# Redesigning a minibinder against the flagellar protein FliL

A proline set within a helix marks this site on the bacterial flagellar protein FliL, offering a small nonpolar surface among many charged side chains. The starting binder was a 69-residue miniprotein that faced it with two helices. All structures and effects on binding described here were computed, not measured.

Target sequence: MLDAPAGNIKNGTPHQSESPTMPYALKHARQFAILLLALLTSPAWAEESADAAAQQDGVAYHPLEPDIITNYLSEGKTLGYVRVTVELMAENHGNLKLLETHDPLIRDAIIRLMGSKTAEQIKSLASREELRKECEAKVNELLVRETGKKAVKELIFTKFLYQ

Starting binder: MEEEPASMTYRERIREARRWLRRAKRAVRRLRARGEEEDARQLAANSLINLIDYYDVSPAEAIRLLREV

Backbone model:
């Protein structure tokens, strides 16, 4: 007597299917949708409005801290060392906030531009003003790309030491 | 470097470091999205150094922060 229960017994465990169940998909989809909504409703618009309102506060300065230190190729195979203190003048507090927000990008641009210079370009006083202008132009180029604004009115070397 | 002012707590320093790092990571992502991979790599390297040296974050903590933001 072999009463093969029609159940094939899978009835005892119909719950644990490896098929994609709704609970996991629904959780993931809702979390993903919330993240997408946060991205789509970016606070950037709200911040942009507040920044526009603050732009009328007058000139302000953003220091790049710490000092920028980089090497250059000195005589022969010896590496030279240059240390600069940089301040960025912004026309207003809205532009100042853009400098603060993009500080890492600005800092990197100056480090790499300084590092591309020859020993003569670092040591010459006449070349220093050209270097200042190049740094300012490069930083503003990047800021225009990122923000649409030429946010640096003037880049200033407040200290410039080399060895 | 024990040059940090007595008024800045560890938690405040980490908060500032995390905020700065978010800005750095955004810049890296934007460079990569434009195909500027070498620039992105250099920016990431300079940013990691700044996190360790200026914000006085240990290398282990810097790696942890990099993964969080």
């Amino acid at each position: 007597m072999l009463d093969a229960p029609a159940g094939n017994i899978k009835n005892g465990t119909p719950h644990q299917s490896e098929s994609p169940t709704m609970p996991y998909a629904l959780k993931h989809a809702r979390q993903f949708a919330i993240l997408l909504l946060a991205l789509l409703t970016s606070p950037a618009w709200a911040e942009e409005s507040a920044d526009a309102a603050a732009q009328q506060d007058g000139v302000a300065y953003h220091p790049l801290e710490p000092d920028i230190i980089t090497n250059y190729l000195s005589e022969g195979k010896t590496l030279g060392y240059v240390r600069v203190t940089v301040e960025l003048m912004a026309e207003n507090h809205g532009n100042l906030k853009l400098l603060e927000t993009h500080d890492p990008l600005i800092r990197d641009a100056i480090i790499r531009l300084m590092g591309s210079k020859t020993a003569e370009q670092i040591k010459s006083l006449a070349s220093r003003e050209e270097l200042r202008k190049e740094c300012e132009a490069k930083v503003n180029e990047l800021l225009v790309r990122e923000t649409g604004k030429k946010a640096v009115k003037e880049l200033i070397f407040t200290k410039f030491l080399y060895q | 470097m024990e040059e940090e002012p007595a008024s800045m707590t560890y938690r405040e320093r980490i908060r500032e470091a995390r905020r700065w790092l978010r800005r750095a990571k955004r810049a890296v992502r934007r460079l990569r999205a434009r195909g500027e991979e070498e620039d992105a790599r250099q920016l990431a390297a300079n940013s990691l150094i700044n996190l360790i040296d200026y914000y006085d974050v240990s290398p282990a903590e810097a790696i942890r922060l990099l993964r969080e933001v």

That proline, target Pro104, lay against binder Trp20, Arg23 and Ala24 from helix 1 and Leu43 from helix 2. Each mutant was made from the running best, initially the starting binder.

## Mutant 1

In silico, p.Glu36Asp + p.Asn46Asp + p.Tyr54Asn was expected to lower affinity sharply. The binder's loop residue Glu36 had formed a salt bridge with target Arg145, while on helix 2, Asn46 had hydrogen-bonded to target Asp108 and Tyr54 to target Glu65. No reliable binding mode emerged. Placing an acid beside Asp108 may have hurt, but the changes could not be judged separately.

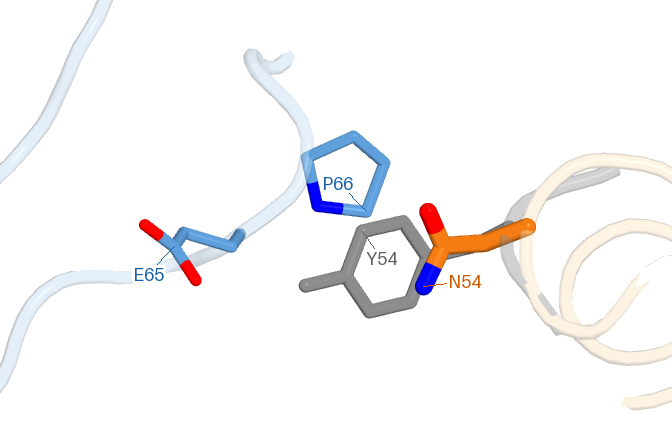
Binder p.Tyr54Asn overlaid on the earlier pose near target Glu65 and Pro66, with the old side chain gray, the new one orange and target residues blue. The close-ups each come from a single predicted structure, whose polar contacts are dashed; only those that persist from model to model count as bonds in the text.

## Mutant 2

Upon p.Arg30Glu, the complex was predicted to form far less readily. Arg30, on binder helix 1, had made a salt bridge with target Glu146, and the mutant could not be placed with confidence. Reversing the charge probably turned that attraction into repulsion.

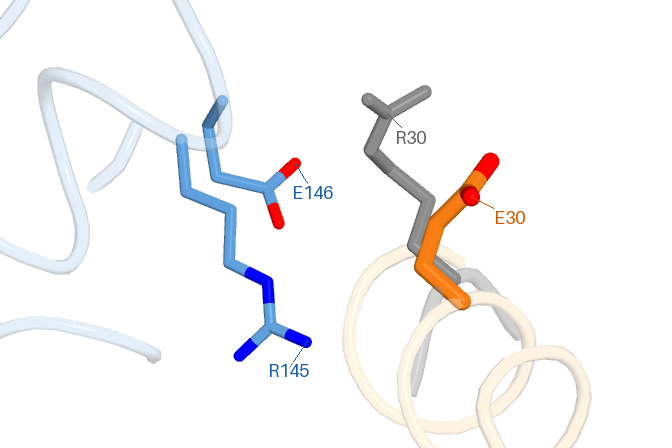
Binder p.Arg30Glu beside target Arg145 and Glu146.

## Mutant 3

Modelled binding of p.Gln42Asn vs. the running best: much weaker. Gln42, on binder helix 2, had rested against target Arg112. Asparagine keeps the amide but is one methylene shorter, so it may have fitted the arginine poorly. The mutant's placement was uncertain, and the old contact hardly explained so large a drop.

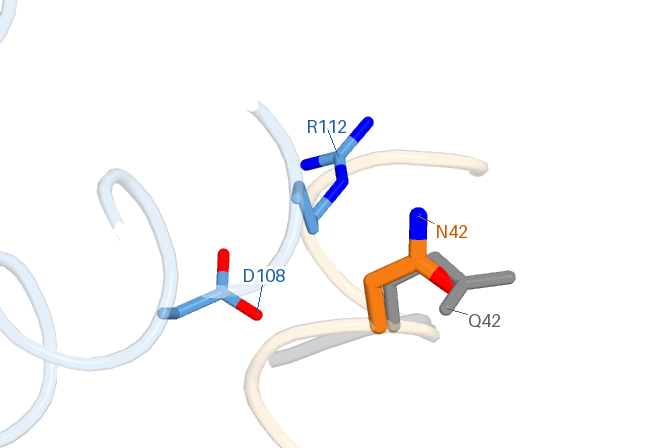
Binder p.Gln42Asn overlaid on the earlier pose, with target Asp108 and Arg112.

## Mutant 4

Following p.Arg23Ala + p.Arg34Ala + p.Ser47Thr, FliL was expected to be bound far worse than by the running best. Binder Arg23 had hydrogen-bonded to the backbone of target Glu100, Arg34 had paired with target Glu146, and Ser47 had no consistent partner. No convincing complex resulted. Alanine can replace neither arginine's reach nor its charge, a plausible reason for the loss.

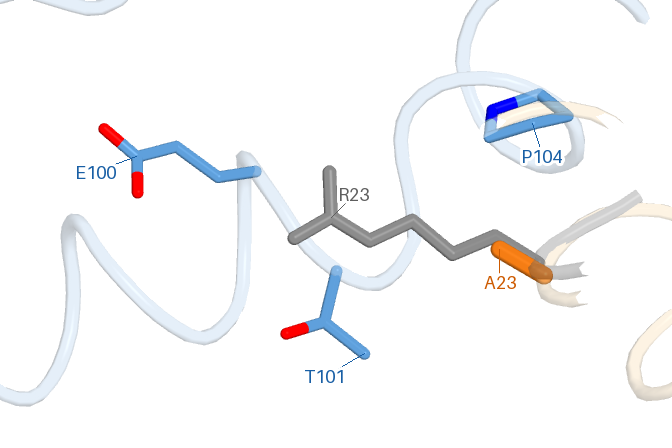
Binder p.Arg23Ala overlaid on the earlier pose, with target Glu100, Thr101 and Pro104.

## Mutant 5

By the calculations, p.Arg23Phe + p.Ala24Ile + p.Arg30Lys appeared to compromise binding severely. All three lay on binder helix 1, and the new contacts remained unresolved. Phenylalanine cannot donate Arg23's hydrogen bond, isoleucine may have crowded target Pro104, and lysine, though still positive, may have met target Glu146 less well.

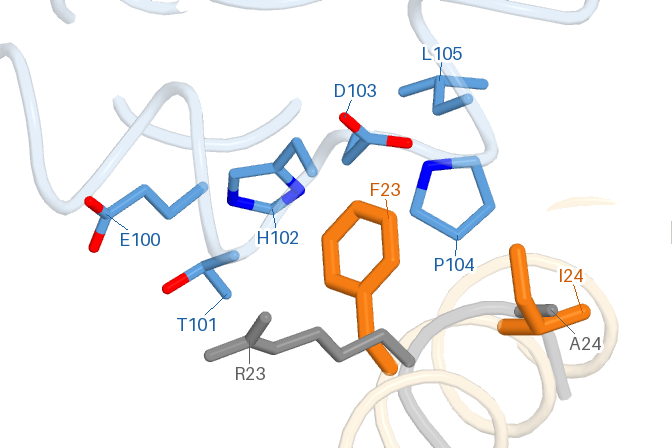
Binder p.Arg23Phe + p.Ala24Ile overlaid on the earlier pose, along target Glu100 to Leu105.

## Mutant 6

In silico, the affinity of p.Gln42Glu + p.Asn46Ser + p.Ile49Thr declined steeply relative to the running best. On binder helix 2, Gln42 had touched target Arg112, Asn46 had engaged target Asp108 and Ile111, and Ile49 had made no lasting contact. With no dependable model, I could only suspect that serine fell short of Asp108 or that glutamate repelled it.

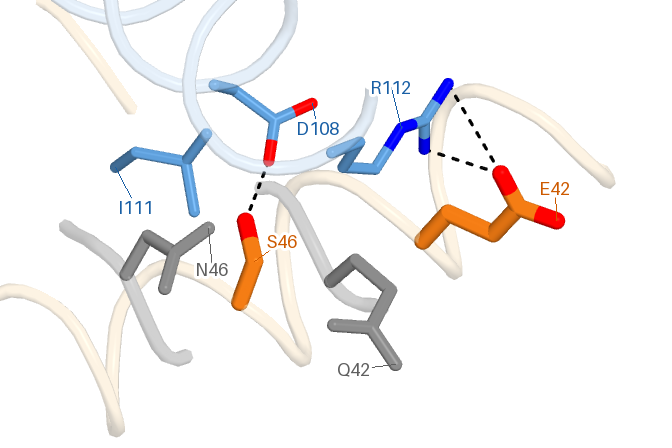
Binder p.Gln42Glu + p.Asn46Ser with target Asp108, Ile111 and Arg112.

## Mutant 7

Modelling indicated that p.Arg23Gln + p.Glu36Asp + p.Asp39Thr should greatly lower affinity. Binder Glu36 and Asp39 had formed salt bridges with target Arg145 and Arg112, respectively. Shortening one acid and removing the other may have weakened that charge matching, while glutamine offered less reach toward target Glu100. The binder found no clear position.

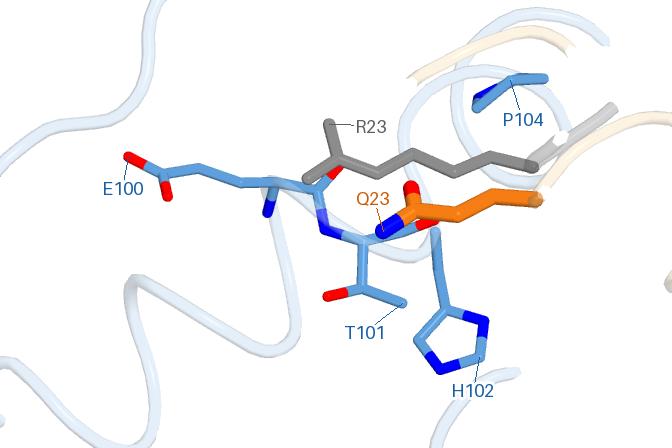
Binder p.Arg23Gln overlaid on the earlier pose, with target Glu100, Thr101, His102 and Pro104.

## Mutant 8

With p.Trp20Met + p.Arg23Leu + p.Arg34His, the modelled complex formed much less readily. The original helix 1 side chains had supplied polar bonds to target Asp103, Glu100 and Glu146, respectively. Methionine and leucine lack side-chain donors, and histidine is short and mostly neutral, so those bonds were probably lost, although no trustworthy structure confirmed it.

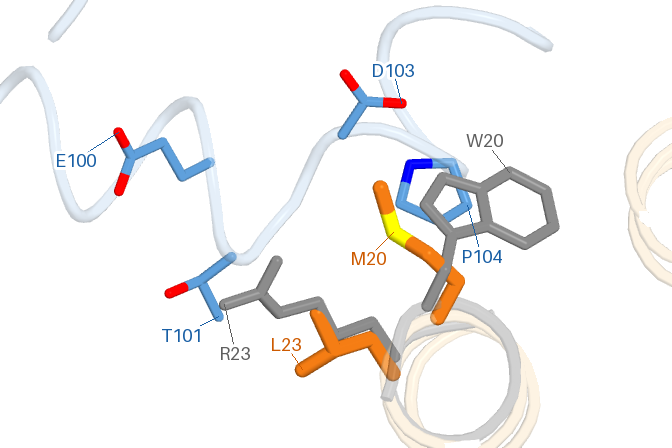
Binder p.Trp20Met + p.Arg23Leu overlaid on the earlier pose, with target Glu100, Thr101, Asp103 and Pro104.

## Mutant 9

Predicted binding of p.Leu43Glu vs. the running best: far weaker. Binder Leu43 had nestled against target Pro104 and Asp108, and the mutant had no well-defined placement. A carboxylate there would likely pay twice, by shedding water and by approaching another negative charge.

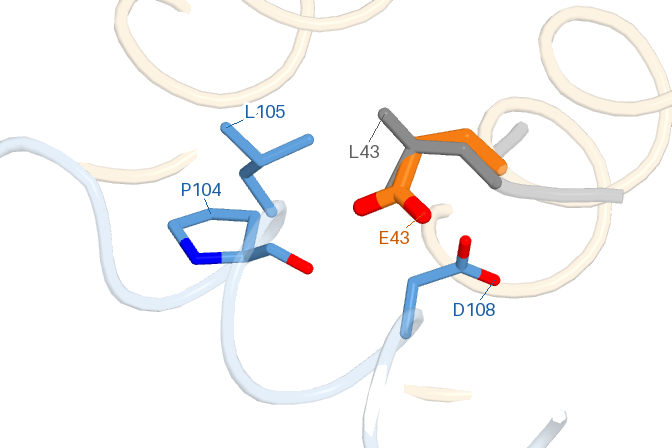
Binder p.Leu43Glu overlaid on the earlier pose, with target Pro104, Leu105 and Asp108.

## Mutant 10

Following p.Tyr54Phe, FliL was predicted to be bound better than by the running best, and the change was kept. Removing the hydroxyl cost the hydrogen bond to target Glu65, but the ring still lay against Glu65 and Pro66. The binder adopted a different pose, in which its Asn50 hydrogen-bonded to target Arg107. The gain may have come from that rearrangement, since the local contacts did not explain it.

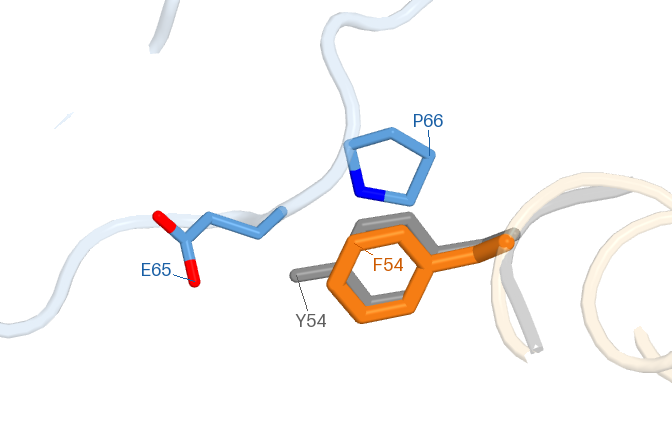
Binder p.Tyr54Phe near target Glu65 and Pro66, with the old binder overlaid on the new pose.

## Mutant 11

In the predictions, p.Arg23His + p.Gln42Ser + p.Asn50Phe appeared to compromise binding badly. In a shifted pose, binder Ser42 gained hydrogen bonds to target Asp108 and Arg112. However, His23 lacked the bond to target Glu100, Phe50 touched target Pro66 and Arg107 without hydrogen bonding, and binder Asn46 left target Ile111. The losses presumably outweighed the gains.

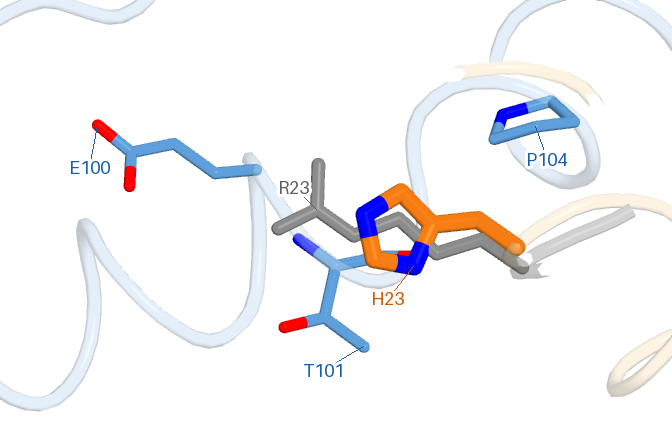
Binder p.Arg23His with target Glu100, Thr101 and Pro104.

## Mutant 12

The computed affinity of p.Trp20Tyr fell far below that of the running best. Binder Trp20 had hydrogen-bonded to target Asp103 and covered both Asp103 and Pro104. The pose shifted, and tyrosine retained only the proline contact. In this setting, its hydroxyl apparently could not stand in for the indole NH.

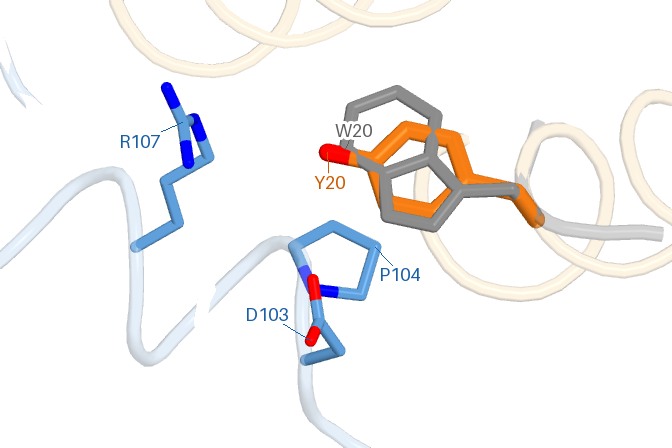
Binder p.Trp20Tyr with target Asp103, Pro104 and Arg107.

## Mutant 13

In silico, p.Arg26Glu + p.Gln42Ser + p.Leu43Val was expected to raise affinity, and this became the running best. Binder Ser42 hydrogen-bonded to target Asp108 and Arg112, and Val43 gave up target Leu105 but bonded to Asp108 through its backbone. Position 26 had no steady partner before or after. As the pose shifted, binder Trp20 lost its hydrogen bond to target Asp103 and met target Arg107.

Smaller side chains may have let helix 2 settle against Asp108. No single change could take the credit, and Ser42 had made the same bonds in mutant 11.

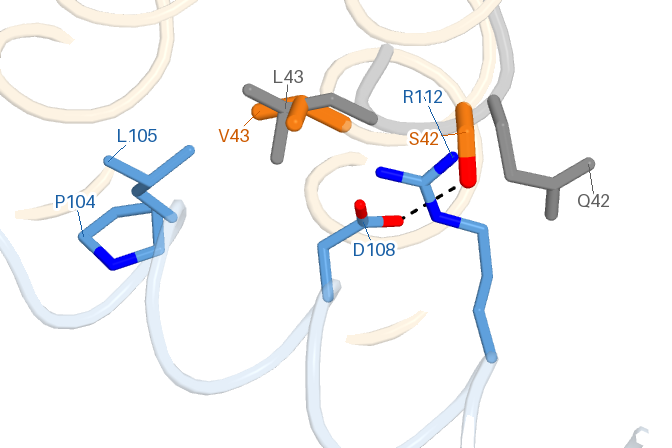
Binder p.Gln42Ser + p.Leu43Val with target Pro104, Leu105, Asp108 and Arg112.

## Mutant 14

Upon p.Arg34Glu + p.Asp39Glu + p.Phe54Lys, the complex was computed to form far less readily. Binder Arg34 had paired with target Glu146 despite lying near target Arg145, so glutamate may have swapped one repulsion for another. The other changes lengthened the acid facing target Arg112 and removed the ring against target Pro66. No credible arrangement emerged to distinguish these effects.

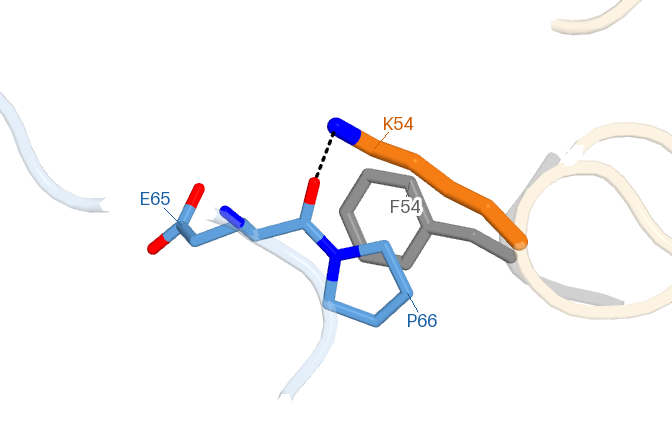
Binder p.Phe54Lys with target Glu65 and Pro66.

## Mutant 15

Expected binding of p.Trp20Ile + p.Ser42Tyr + p.Val43Phe vs. the running best: much weaker. Binder Ser42 and Val43 had sat close to target Asp108, where aromatic rings may not have fitted. Isoleucine also removed the broad face lying against target Asp103, Pro104 and Arg107. The resulting geometry was too uncertain to read.

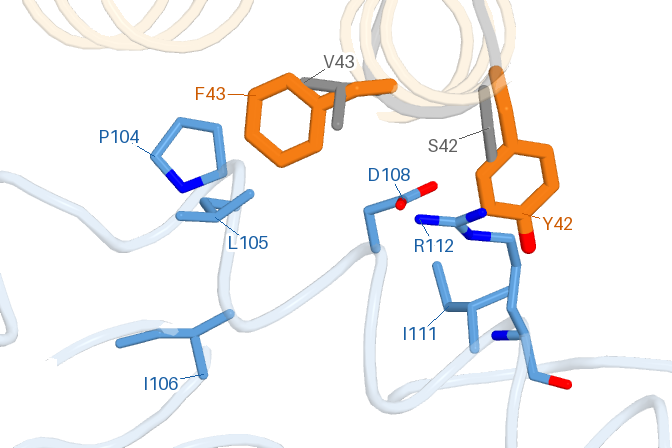
Binder p.Ser42Tyr + p.Val43Phe overlaid on the earlier pose, with target residues including Pro104, Asp108 and Arg112.

## Mutant 16

After p.Arg30Leu, FliL was predicted to be bound much worse than by the running best. Binder Arg30 had held target Glu146 by both its carboxylate and its backbone, whereas leucine only grazed it. Binder Trp20 regained its hydrogen bond to target Asp103 but lost packing there and at Arg107. Together with mutant 2, this suggested that position 30 needed to attract Glu146, beyond merely avoiding repulsion.

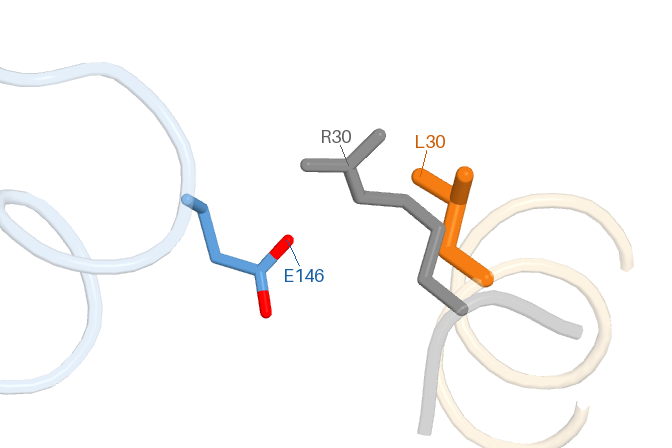
Binder p.Arg30Leu beside target Glu146.

## Mutant 17

According to the modelling, p.Glu4Gln + p.Arg30Asp + p.Asn50Thr appeared to impair binding heavily. Binder Glu4, in a loop, had no regular contact, while Asn50 had leaned on target Pro66 and Arg107. The mutant could not be positioned reliably. Another acid facing target Glu146 was the likeliest cause, though it was not tested alone.

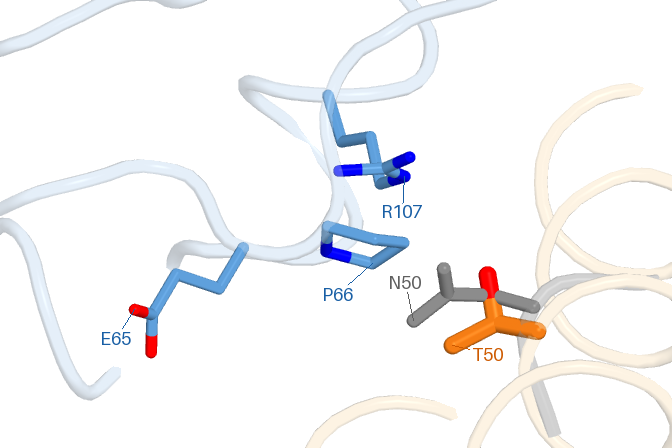
Binder p.Asn50Thr overlaid on the earlier pose, with target Glu65, Pro66 and Arg107.

## Mutant 18

In silico, the affinity of p.Ser42Glu + p.Phe54Tyr + p.Tyr55Phe declined sharply relative to the running best. Glutamate replaced the binder's serine beside target Asp108, plausibly causing repulsion. Position 54 regained the hydroxyl whose removal had earlier been favored, and Tyr55 had no stable contact with FliL. No convincing complex was obtained.

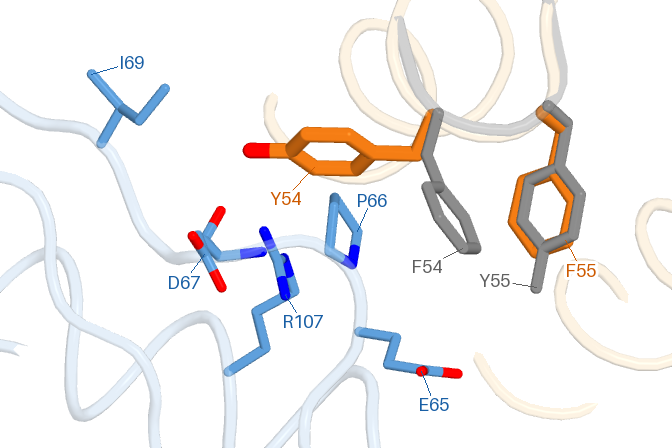
Binder p.Phe54Tyr + p.Tyr55Phe overlaid on the earlier pose, with target Glu65, Pro66, Asp67, Ile69 and Arg107.

## Mutant 19

Modelling indicated that p.Trp20Tyr + p.Lys25Met + p.Phe54Arg should raise affinity, and all three changes were kept. Binder Tyr20 hydrogen-bonded to target Asp103 and lay against Asp103 and Pro104, though no longer Arg107. Arg54 preserved the packing against target Glu65 and Pro66 and added a hydrogen bond to the Glu65 backbone. Position 25 had no consistent contact in either form.

Tyr20 had fared badly in mutant 12, so its fit probably depended on the intervening pose shift or on the accompanying changes.

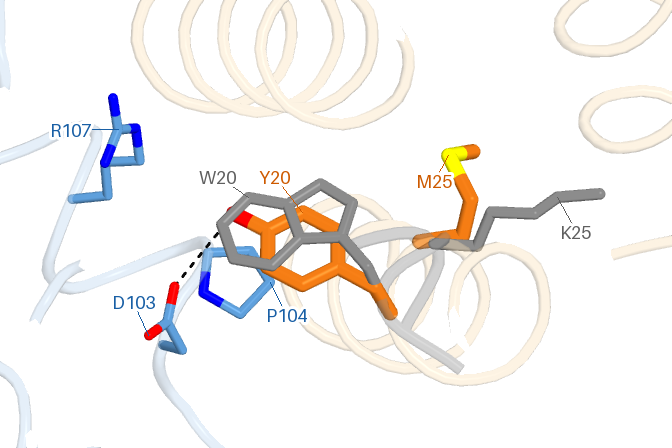
Binder p.Trp20Tyr + p.Lys25Met with target Asp103, Pro104 and Arg107.

## The resulting design and the site's preferences

Mutant 19 was the best overall, with far better predicted binding than the start. It carried p.Trp20Tyr + p.Lys25Met + p.Arg26Glu + p.Gln42Ser + p.Leu43Val + p.Tyr54Arg.

Final binder: MEEEPASMTYRERIREARRYLRRAMEAVRRLRARGEEEDARSVAANSLINLIDRYDVSPAEAIRLLREV

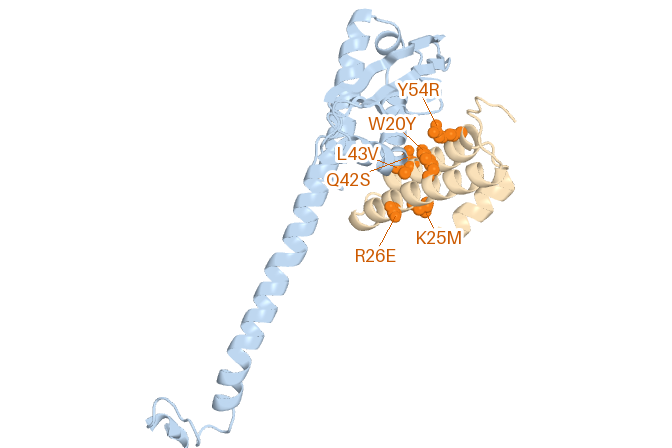
The final complex, with FliL pale blue, the binder pale orange and side chains that differ from the start as orange spheres.

On binder helix 1, the predictions most clearly favored Arg30 opposite target Glu146. Around target Pro104, they favored an aromatic hydrogen-bond donor at position 20, with the choice of tryptophan or tyrosine depending on context. Binder Arg23 and Ala24 also stayed against the proline, while Arg34, Glu36 and Asp39 paired with target Glu146, Arg145 and Arg112. These five were changed only in combinations, so their individual importance was less certain.

On helix 2, the favored arrangement gathered small Ser42 and Val43, along with Asn46, around target Asp108, and placed Asn50 against target Arg107. Position 54 suited a side chain able to lie along target Glu65 and Pro66: phenylalanine or, alongside other changes, arginine.

The predictions argued against acids at binder positions 30 and 43, leucine at 30 and asparagine at 42. More tentatively, they disfavored acids at 42 or 46 and bulky rings at 42 and 43.